# A two-helix minibinder for a mycobilin-producing heme oxygenase

The surface this binder covers on its target, a bacterial mycobilin-producing heme oxygenase, combines helices, strands and loops. Hydrophobic side chains run along it, bordered by charged groups and exposed backbone.

Target sequence: MIVVHTRLPIKEEFQEQFLKHLQKRSHDELSAMEGFEGISILKPLTVPHMLPNNTFVIETKWKDLESFLGYTRSEAFKKSHENLPPQEWFAGAASVEVFEA

Starting binder, 78 residues: SVHIPYLDYLIQLLELQKATLASLRRRLREAKESGGGSEEEIARLKRKVADMKDTIAWFKDFLRKKREEFEREEREKQ

The predicted pose of the binder on its target:
């Protein structure tokens, strides 16, 4: 199983708007993709005495890496990337991490 | 300079696709050179290479379109 983390650092003043933006999106088309196994939205939490955290994580789970890469060329991918949030909301570069589980 | 944070993520996906293609090409070469790879395994790897090449080509075009879209939107705000 492959776990993909899409990391999205968001300025504190825009985090609630960004959360609502993410929650409005349907996952129906993603759920129909070959090898898709799950999605979770992780909202950043700043815990006292820990480093500040401004990064949302969209966690997706896939049977294998090939399934995830097939998604990246799909209509589902295009549709989920049509309405991007304002770039000024970002506190830094977005990134992706890939894990084996 | 126009830093577009979301493009960084898309570029990283493209680099992942390129690394995967390089790995698939190496495995295909090894299967052919060893003589130990079955005809079925070689055919499967060839399909995976072709599929990844198509994915990369499509994704490069998508990236180009998104960059042009962001740049156009920036000009229109001026």
């Amino acid at each position: 199983m492959i776990v993909v983390h899409t990391r999205l650092p968001i300025k504190e003043e825009f985090q609630e708007q960004f959360l609502k933006h993410l929650q409005k999106r349907s996952h129906d088309e993603l759920s129909a993709m070959e090898g898709f196994e799950g999605i979770s939205i992780l909202k950043p939490l700043t815990v006292p005495h820990m480093l500040p955290n401004n990064t949302f994580v969209i966690e997706t789970k896939w049977k294998d890496l090939e399934s995830f890469l097939g998604y990246t060329r799909s209509e589902a991918f295009k549709k989920s990337h049509e309405n991007l949030p304002p770039q000024e909301w970002f506190a830094g570069a977005a990134s992706v991490e890939v894990f084996e589980a | 300079s126009v830093h577009i944070p979301y493009l960084d993520y898309l570029i990283q996906l493209l680099e992942l696709q390129k690394a995967t293609l390089a790995s698939l090409r190496r495995r295909l070469r090894e299967a052919k050179e060893s003589g130990g790879g079955s005809e079925e395994e070689i055919a499967r790897l060839k399909r995976k290479v072709a599929d990844m090449k198509d994915t990369i080509a499509w994704f490069k075009d998508f990236l180009r379109k998104k960059r042009e879209e962001f740049e156009r939107e920036e000009r229109e705000k001026q």

The binder's first helix runs from the target's Gln87 and Phe90, past the strand carrying Val96, to Leu69. Its second helix follows the target's Glu66, Arg73 and Phe77. All structures and binding outcomes here are computer predictions, not measurements. Each candidate is made from, and compared with, the best design so far, called the working design.

## Around the target's Leu84 and Phe77

The first candidate changes phenylalanine 70 to tyrosine and is predicted to match the starting binder. The ring, on the second helix, trades the target's Leu84 for Gln87, a plausible neighbor for a more polar side chain. Other contacts shift without net benefit, and Phe70 stays.

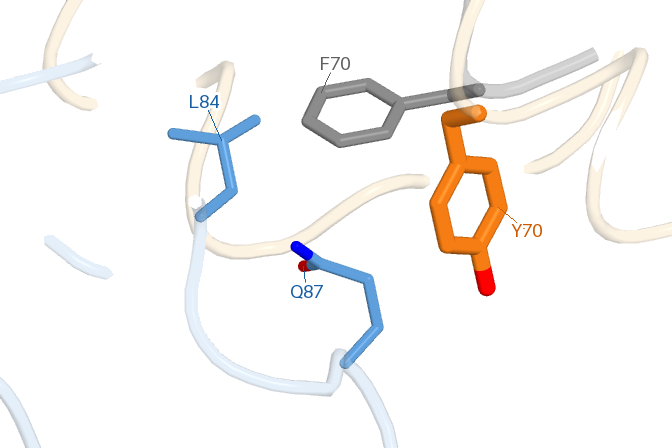
Phenylalanine 70 to tyrosine, with the old side chain gray, the new one orange, and the target's Leu84 and Gln87 blue. These views use one predicted model apiece and draw its polar contacts as dashes; the text goes by what most predictions agree on, which may be fewer bonds.

For leucine 13 to alanine, predicted affinity falls. The binder's Leu13 reaches from the first helix into a hydrophobic cluster formed by the target's Phe68, Phe77 and Val96. The candidate cannot be placed reliably on the target, so the explanation is an inference: a methyl group is probably too small to fill that space. Leu13 is retained.

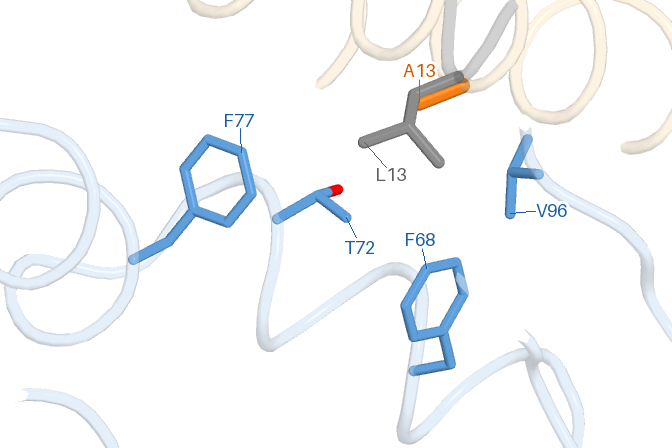
Leucine 13 to alanine, with the target's Phe68, Thr72, Phe77 and Val96.

According to the prediction, changing leucine 10 to phenylalanine and lysine 48 to leucine makes little difference to binding. The new ring rests against the target's Phe77, His81 and Leu84, where leucine only grazed the first two. However, position 48 gives up its salt bridge to the target's Glu66, and the binder's Tyr6 loses the target's His81. Gains and losses may cancel, and neither replacement is kept.

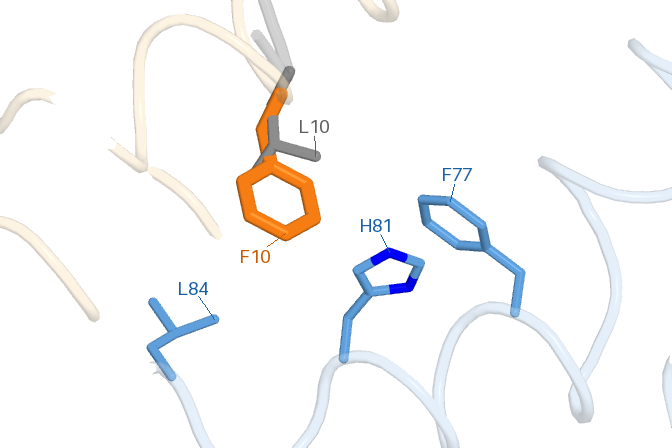
Leucine 10 to phenylalanine, with the target's Phe77, His81 and Leu84.

With leucine 13 to tryptophan and threonine 55 to glutamine, computed affinity goes down sharply. No trustworthy bound arrangement emerges. Tryptophan may be too bulky for the cluster that accommodates leucine, but glutamine could also disturb the contact between the binder's position 55 and the target's Arg73. Their effects cannot be separated, and both are discarded.

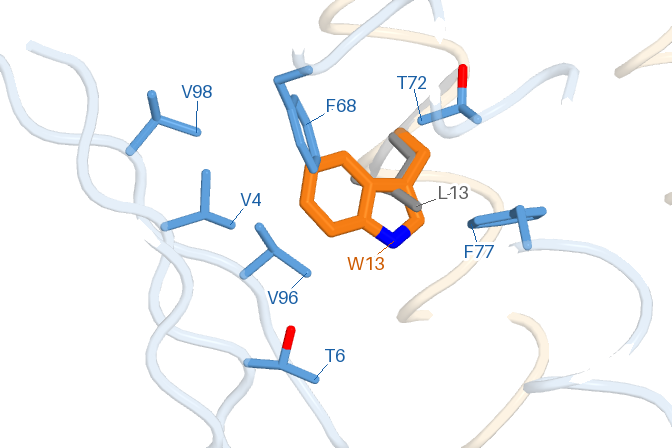
Leucine 13 to tryptophan, among target residues including Phe68, Phe77 and Val96.

For phenylalanine 62 to valine, the predicted direction of binding is downward. The binder's Phe62 lies against the target's Phe77, whereas the shorter valine finds no lasting partner. The first helix loses contacts too, including that between its Leu13 and the target's Val96. The ring's reach may help seat both helices, and it stays.

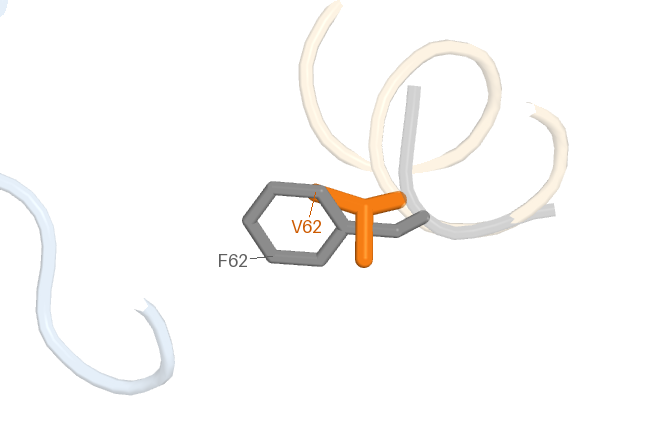
Phenylalanine 62 to valine, with the old binder laid onto the new pose and no target residue near enough to draw.

## The target's loops and neighboring strand

If the binder changes tyrosine 6 to glutamine and tryptophan 58 to histidine, its engagement with the target is expected to improve. Tyrosine touched the target's Leu8 and hydrogen-bonded to His81. Glutamine gives these up, stays against the target's Leu84 and Phe90, and hydrogen-bonds to the backbone of Pro85. Histidine only brushes the target's Lys78, where tryptophan covered Arg73, Phe77 and Lys78. Elsewhere, the binder's Lys77 gains a salt bridge to the target's Glu88.

Smaller side chains may let the helices settle more comfortably, although neither replacement can be credited alone. Both enter the working design.

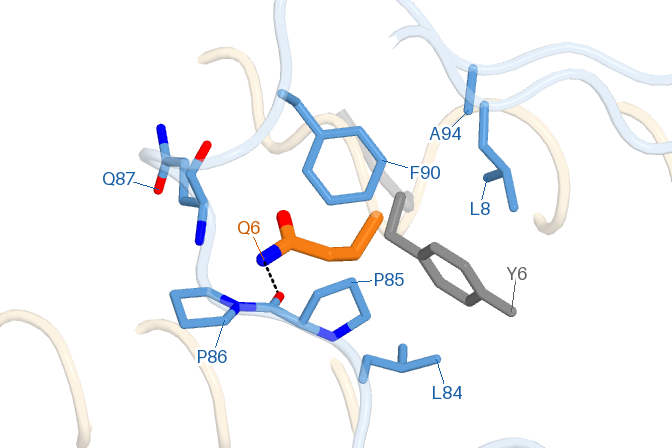
Tyrosine 6 to glutamine, among target residues including Leu84, Pro85, Gln87 and Phe90.

The candidate with histidine 3 to tryptophan and aspartate 8 to lysine is modelled as roughly equal to the working design. Tryptophan loses histidine's contacts with the target's Gln87 and Ala93, while lysine keeps Ala93 but leaves Ala94. New backbone hydrogen bonds from the binder's Pro5 and Tyr9 to the target's Ala94 may compensate. The pair is set aside.

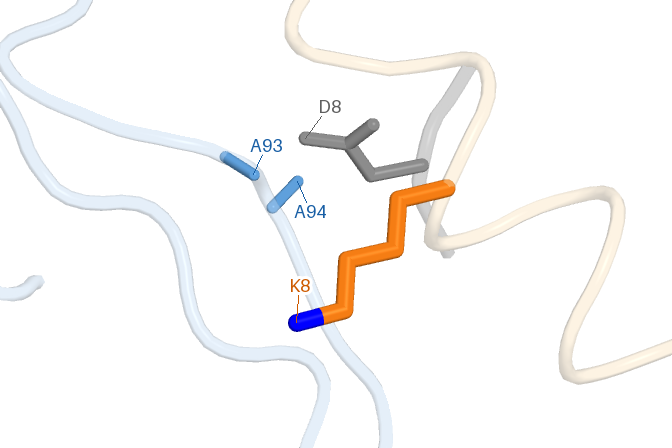
Aspartate 8 to lysine, with the target's Ala93 and Ala94.

For leucine 16 to isoleucine together with glutamate 74 to methionine, predicted affinity stays level. Leucine sat against the target's Leu65 and Leu69; isoleucine, which branches nearer the backbone, only skims Leu69, Val96 and Val98. Methionine meets the target's Gln87 more fully than glutamate did, perhaps offsetting that looser fit. Neither is carried forward.

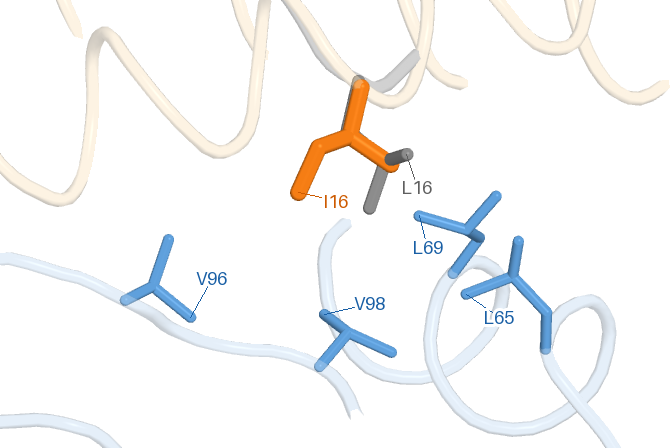
Leucine 16 to isoleucine, with the target's Leu65, Leu69, Val96 and Val98.

By prediction, the candidate changing glutamine 6 to arginine binds much as the working design does. Both side chains lie along the target's Leu84, Gln87 and Phe90. The hydrogen bond to the target's Pro85 gives way to one from the binder's backbone to Gln87. Either long polar residue seems acceptable here, and Gln6 remains.

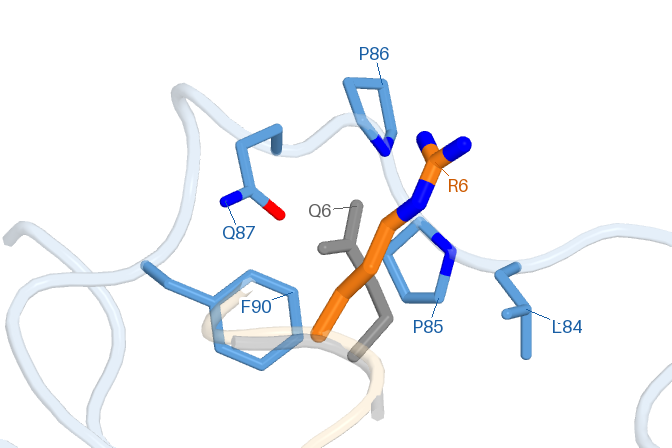
Glutamine 6 to arginine, with the target's Leu84, Pro85, Pro86, Gln87 and Phe90.

With proline 5 to histidine, computed affinity holds steady. Histidine keeps the target's Phe90, exchanges Gln87 for Gly92 and Ala93, and makes a backbone hydrogen bond with Ala94. The binder's Gln6 also loses its contact with the target's Gln87, so this looks like an even trade along the loop. Pro5 stays.

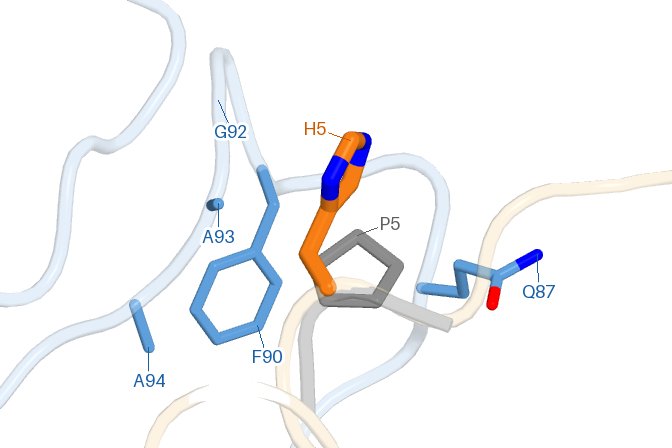
Proline 5 to histidine, with the target's Gln87, Phe90, Gly92, Ala93 and Ala94.

## The target's Arg73, His81 and Glu88

For threonine 55 to aspartate, predicted binding moves downward. Aspartate stays against the target's Arg73 and adds a salt bridge to it. Along the same helix, however, the binder's Met52, Phe59 and Phe62 lose the target's Leu69, Thr72 and Phe77, respectively. A carboxylate is costly to strip of water, and the ion pair probably fails to repay both that cost and the lost packing. The replacement is dropped.

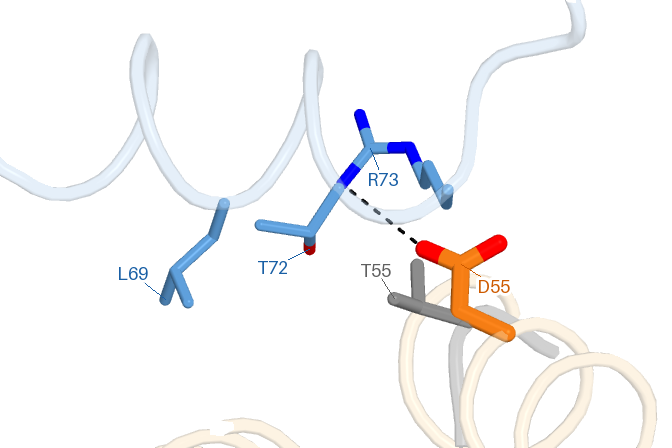
Threonine 55 to aspartate, with the target's Leu69, Thr72 and Arg73.

If the binder changes methionine 52 to tyrosine, its engagement is expected to suffer. Flexible methionine rests on the target's Leu69, while tyrosine leaves it to hydrogen-bond with Glu66 and Arg73. The binder's Phe62 also comes away from the target's Phe77 and Lys78. Exposed hydrogen bonds compete with water and seem a poor exchange for this packing, so Met52 is retained.

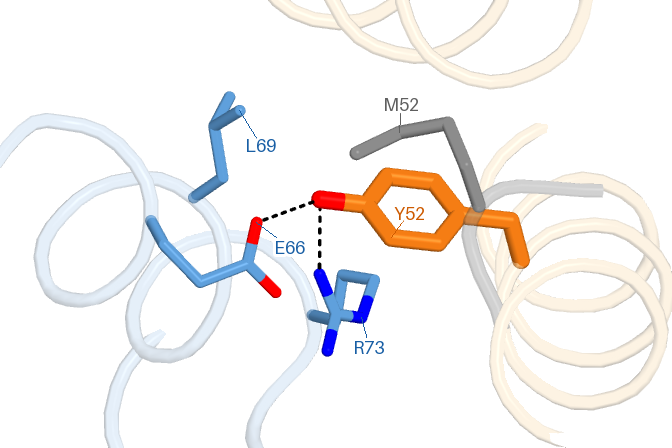
Methionine 52 to tyrosine, with the target's Glu66, Leu69 and Arg73.

The candidate with tyrosine 9 to phenylalanine and phenylalanine 59 to tyrosine is predicted to underperform the working design. Both rings keep their neighbors, but position 9 loses its hydrogen bond to the target's His81, and position 59 brings a hydroxyl to a ring beside the target's Thr72 and Phe77. The salt bridge to the target's Glu88 also disappears. Either replacement could be responsible, and neither is kept.

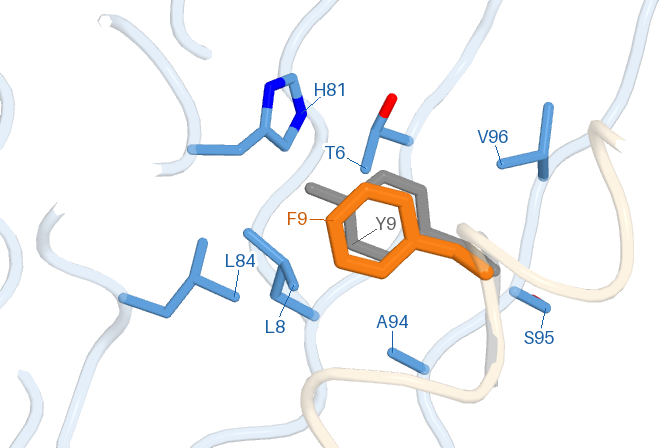
Tyrosine 9 to phenylalanine, among target residues including Thr6, His81 and Val96.

For lysine 77 to proline, modelled affinity stays level. The binder loses its salt bridge to the target's Glu88, and proline makes no stable contact in its place. That ion pair apparently contributes little, and a proline so near the chain's end has little helix to disrupt. The working design keeps lysine.

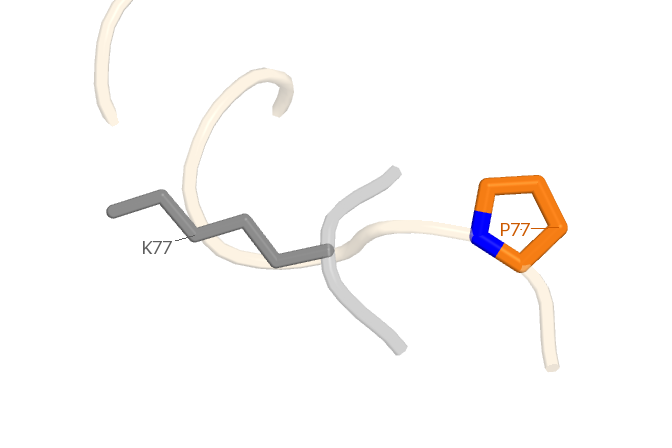
Lysine 77 to proline, with the old binder laid onto the new pose and no target residue near enough to draw.

According to the prediction, the candidate changing threonine 55 to isoleucine binds far better than the working design. Both residues lie against the target's Arg73, but now the binder's Asp51 forms a salt bridge with that arginine, while the binder's Leu16 loses the target's Leu65.

Isoleucine keeps threonine's branched shape and is entirely hydrocarbon in its side chain. It may suit the arginine's nonpolar stem, leaving the charged tip to an aspartate one helical turn away. This would also fit the poorer prediction for aspartate at position 55 itself. Ile55 joins the working design.

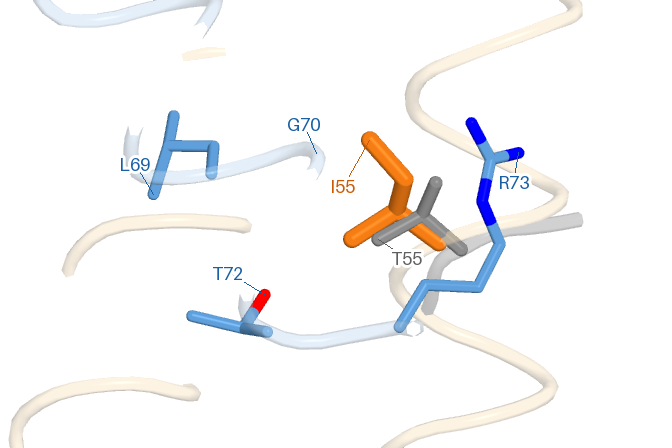
Threonine 55 to isoleucine, with the target's Leu69, Gly70, Thr72 and Arg73.

## The binder's amino-terminal loop and first helix

With histidine 3 to aspartate, predicted affinity holds steady. In this working design, either loop residue makes only glancing contact with the target's Gln87, which may explain why the added charge matters little. A backbone hydrogen bond appears between the binder's Tyr9 and the target's Ala94 without evident benefit. His3 stays.

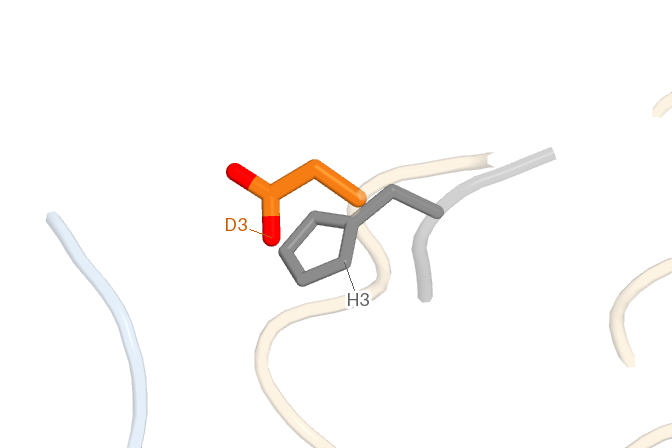
Histidine 3 to aspartate, with no target residue near enough to draw.

For tyrosine 9 to threonine, the predicted direction of binding is upward. Threonine keeps the target's Ala94, Ser95 and Val96 but gives up Thr6 and His81, including the hydrogen bond. The binder's Asp8 and Gln12 gain hydrogen bonds to the backbone of the target's Ala94, and the binder's His3 meets the target's Ala93.

Removing the ring may let the helix sit closer to the strand. The earlier phenylalanine lost the same hydrogen bond while keeping the bulk, although its accompanying replacement clouds that comparison. Thr9 is carried forward.

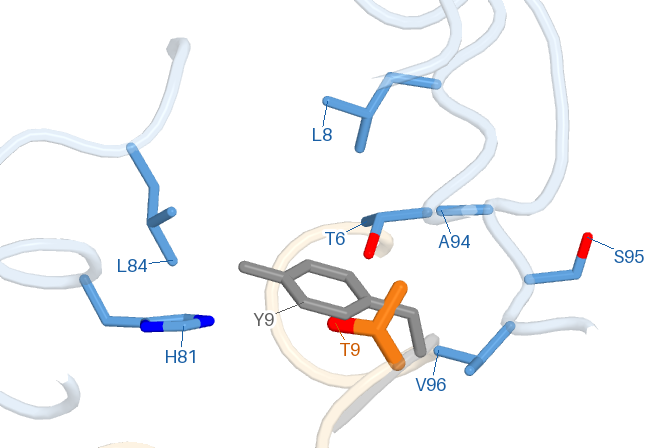
Tyrosine 9 to threonine, among target residues including His81, Ala94, Ser95 and Val96.

## The whole interface

The best design overall carries Gln6, Thr9, Ile55 and His58. It is predicted to bind far better than the starting binder, and its interface is modelled with confidence.

Final sequence: SVHIPQLDTLIQLLELQKATLASLRRRLREAKESGGGSEEEIARLKRKVADMKDIIAHFKDFLRKKREEFEREEREKQ

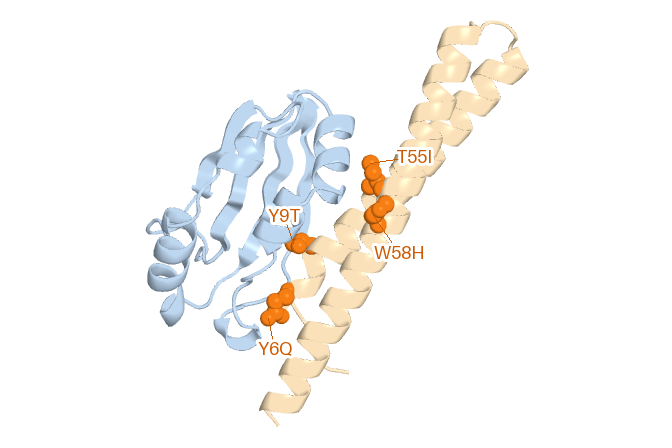
The final complex, with the target pale blue, the binder pale orange, and side chains that differ from the start as orange spheres.

The predictions favor a hydrophobic center, with the binder's Leu13 among the target's Phe68, Phe77 and Val96, its Phe62 against the target's Phe77, and its Met52 on the target's Leu69. Beside the target's Arg73, they favor a branched nonpolar residue at binder position 55, with the binder's Asp51 and Asp54 supplying the salt bridges.

Toward the target's strand and loops, they favor a small residue such as threonine at binder position 9, flanked by polar side chains that can bond to exposed backbone. The binder's Gln6 and His58 are favored as a pair, with arginine also tolerated at 6. Binder positions 3, 5, 70 and 77 appear more permissive.

The predictions argue against shrinking binder positions 13 or 62, possibly against enlarging 13, and against gaining polar bonds at 52 or 55 at the expense of hydrophobic packing.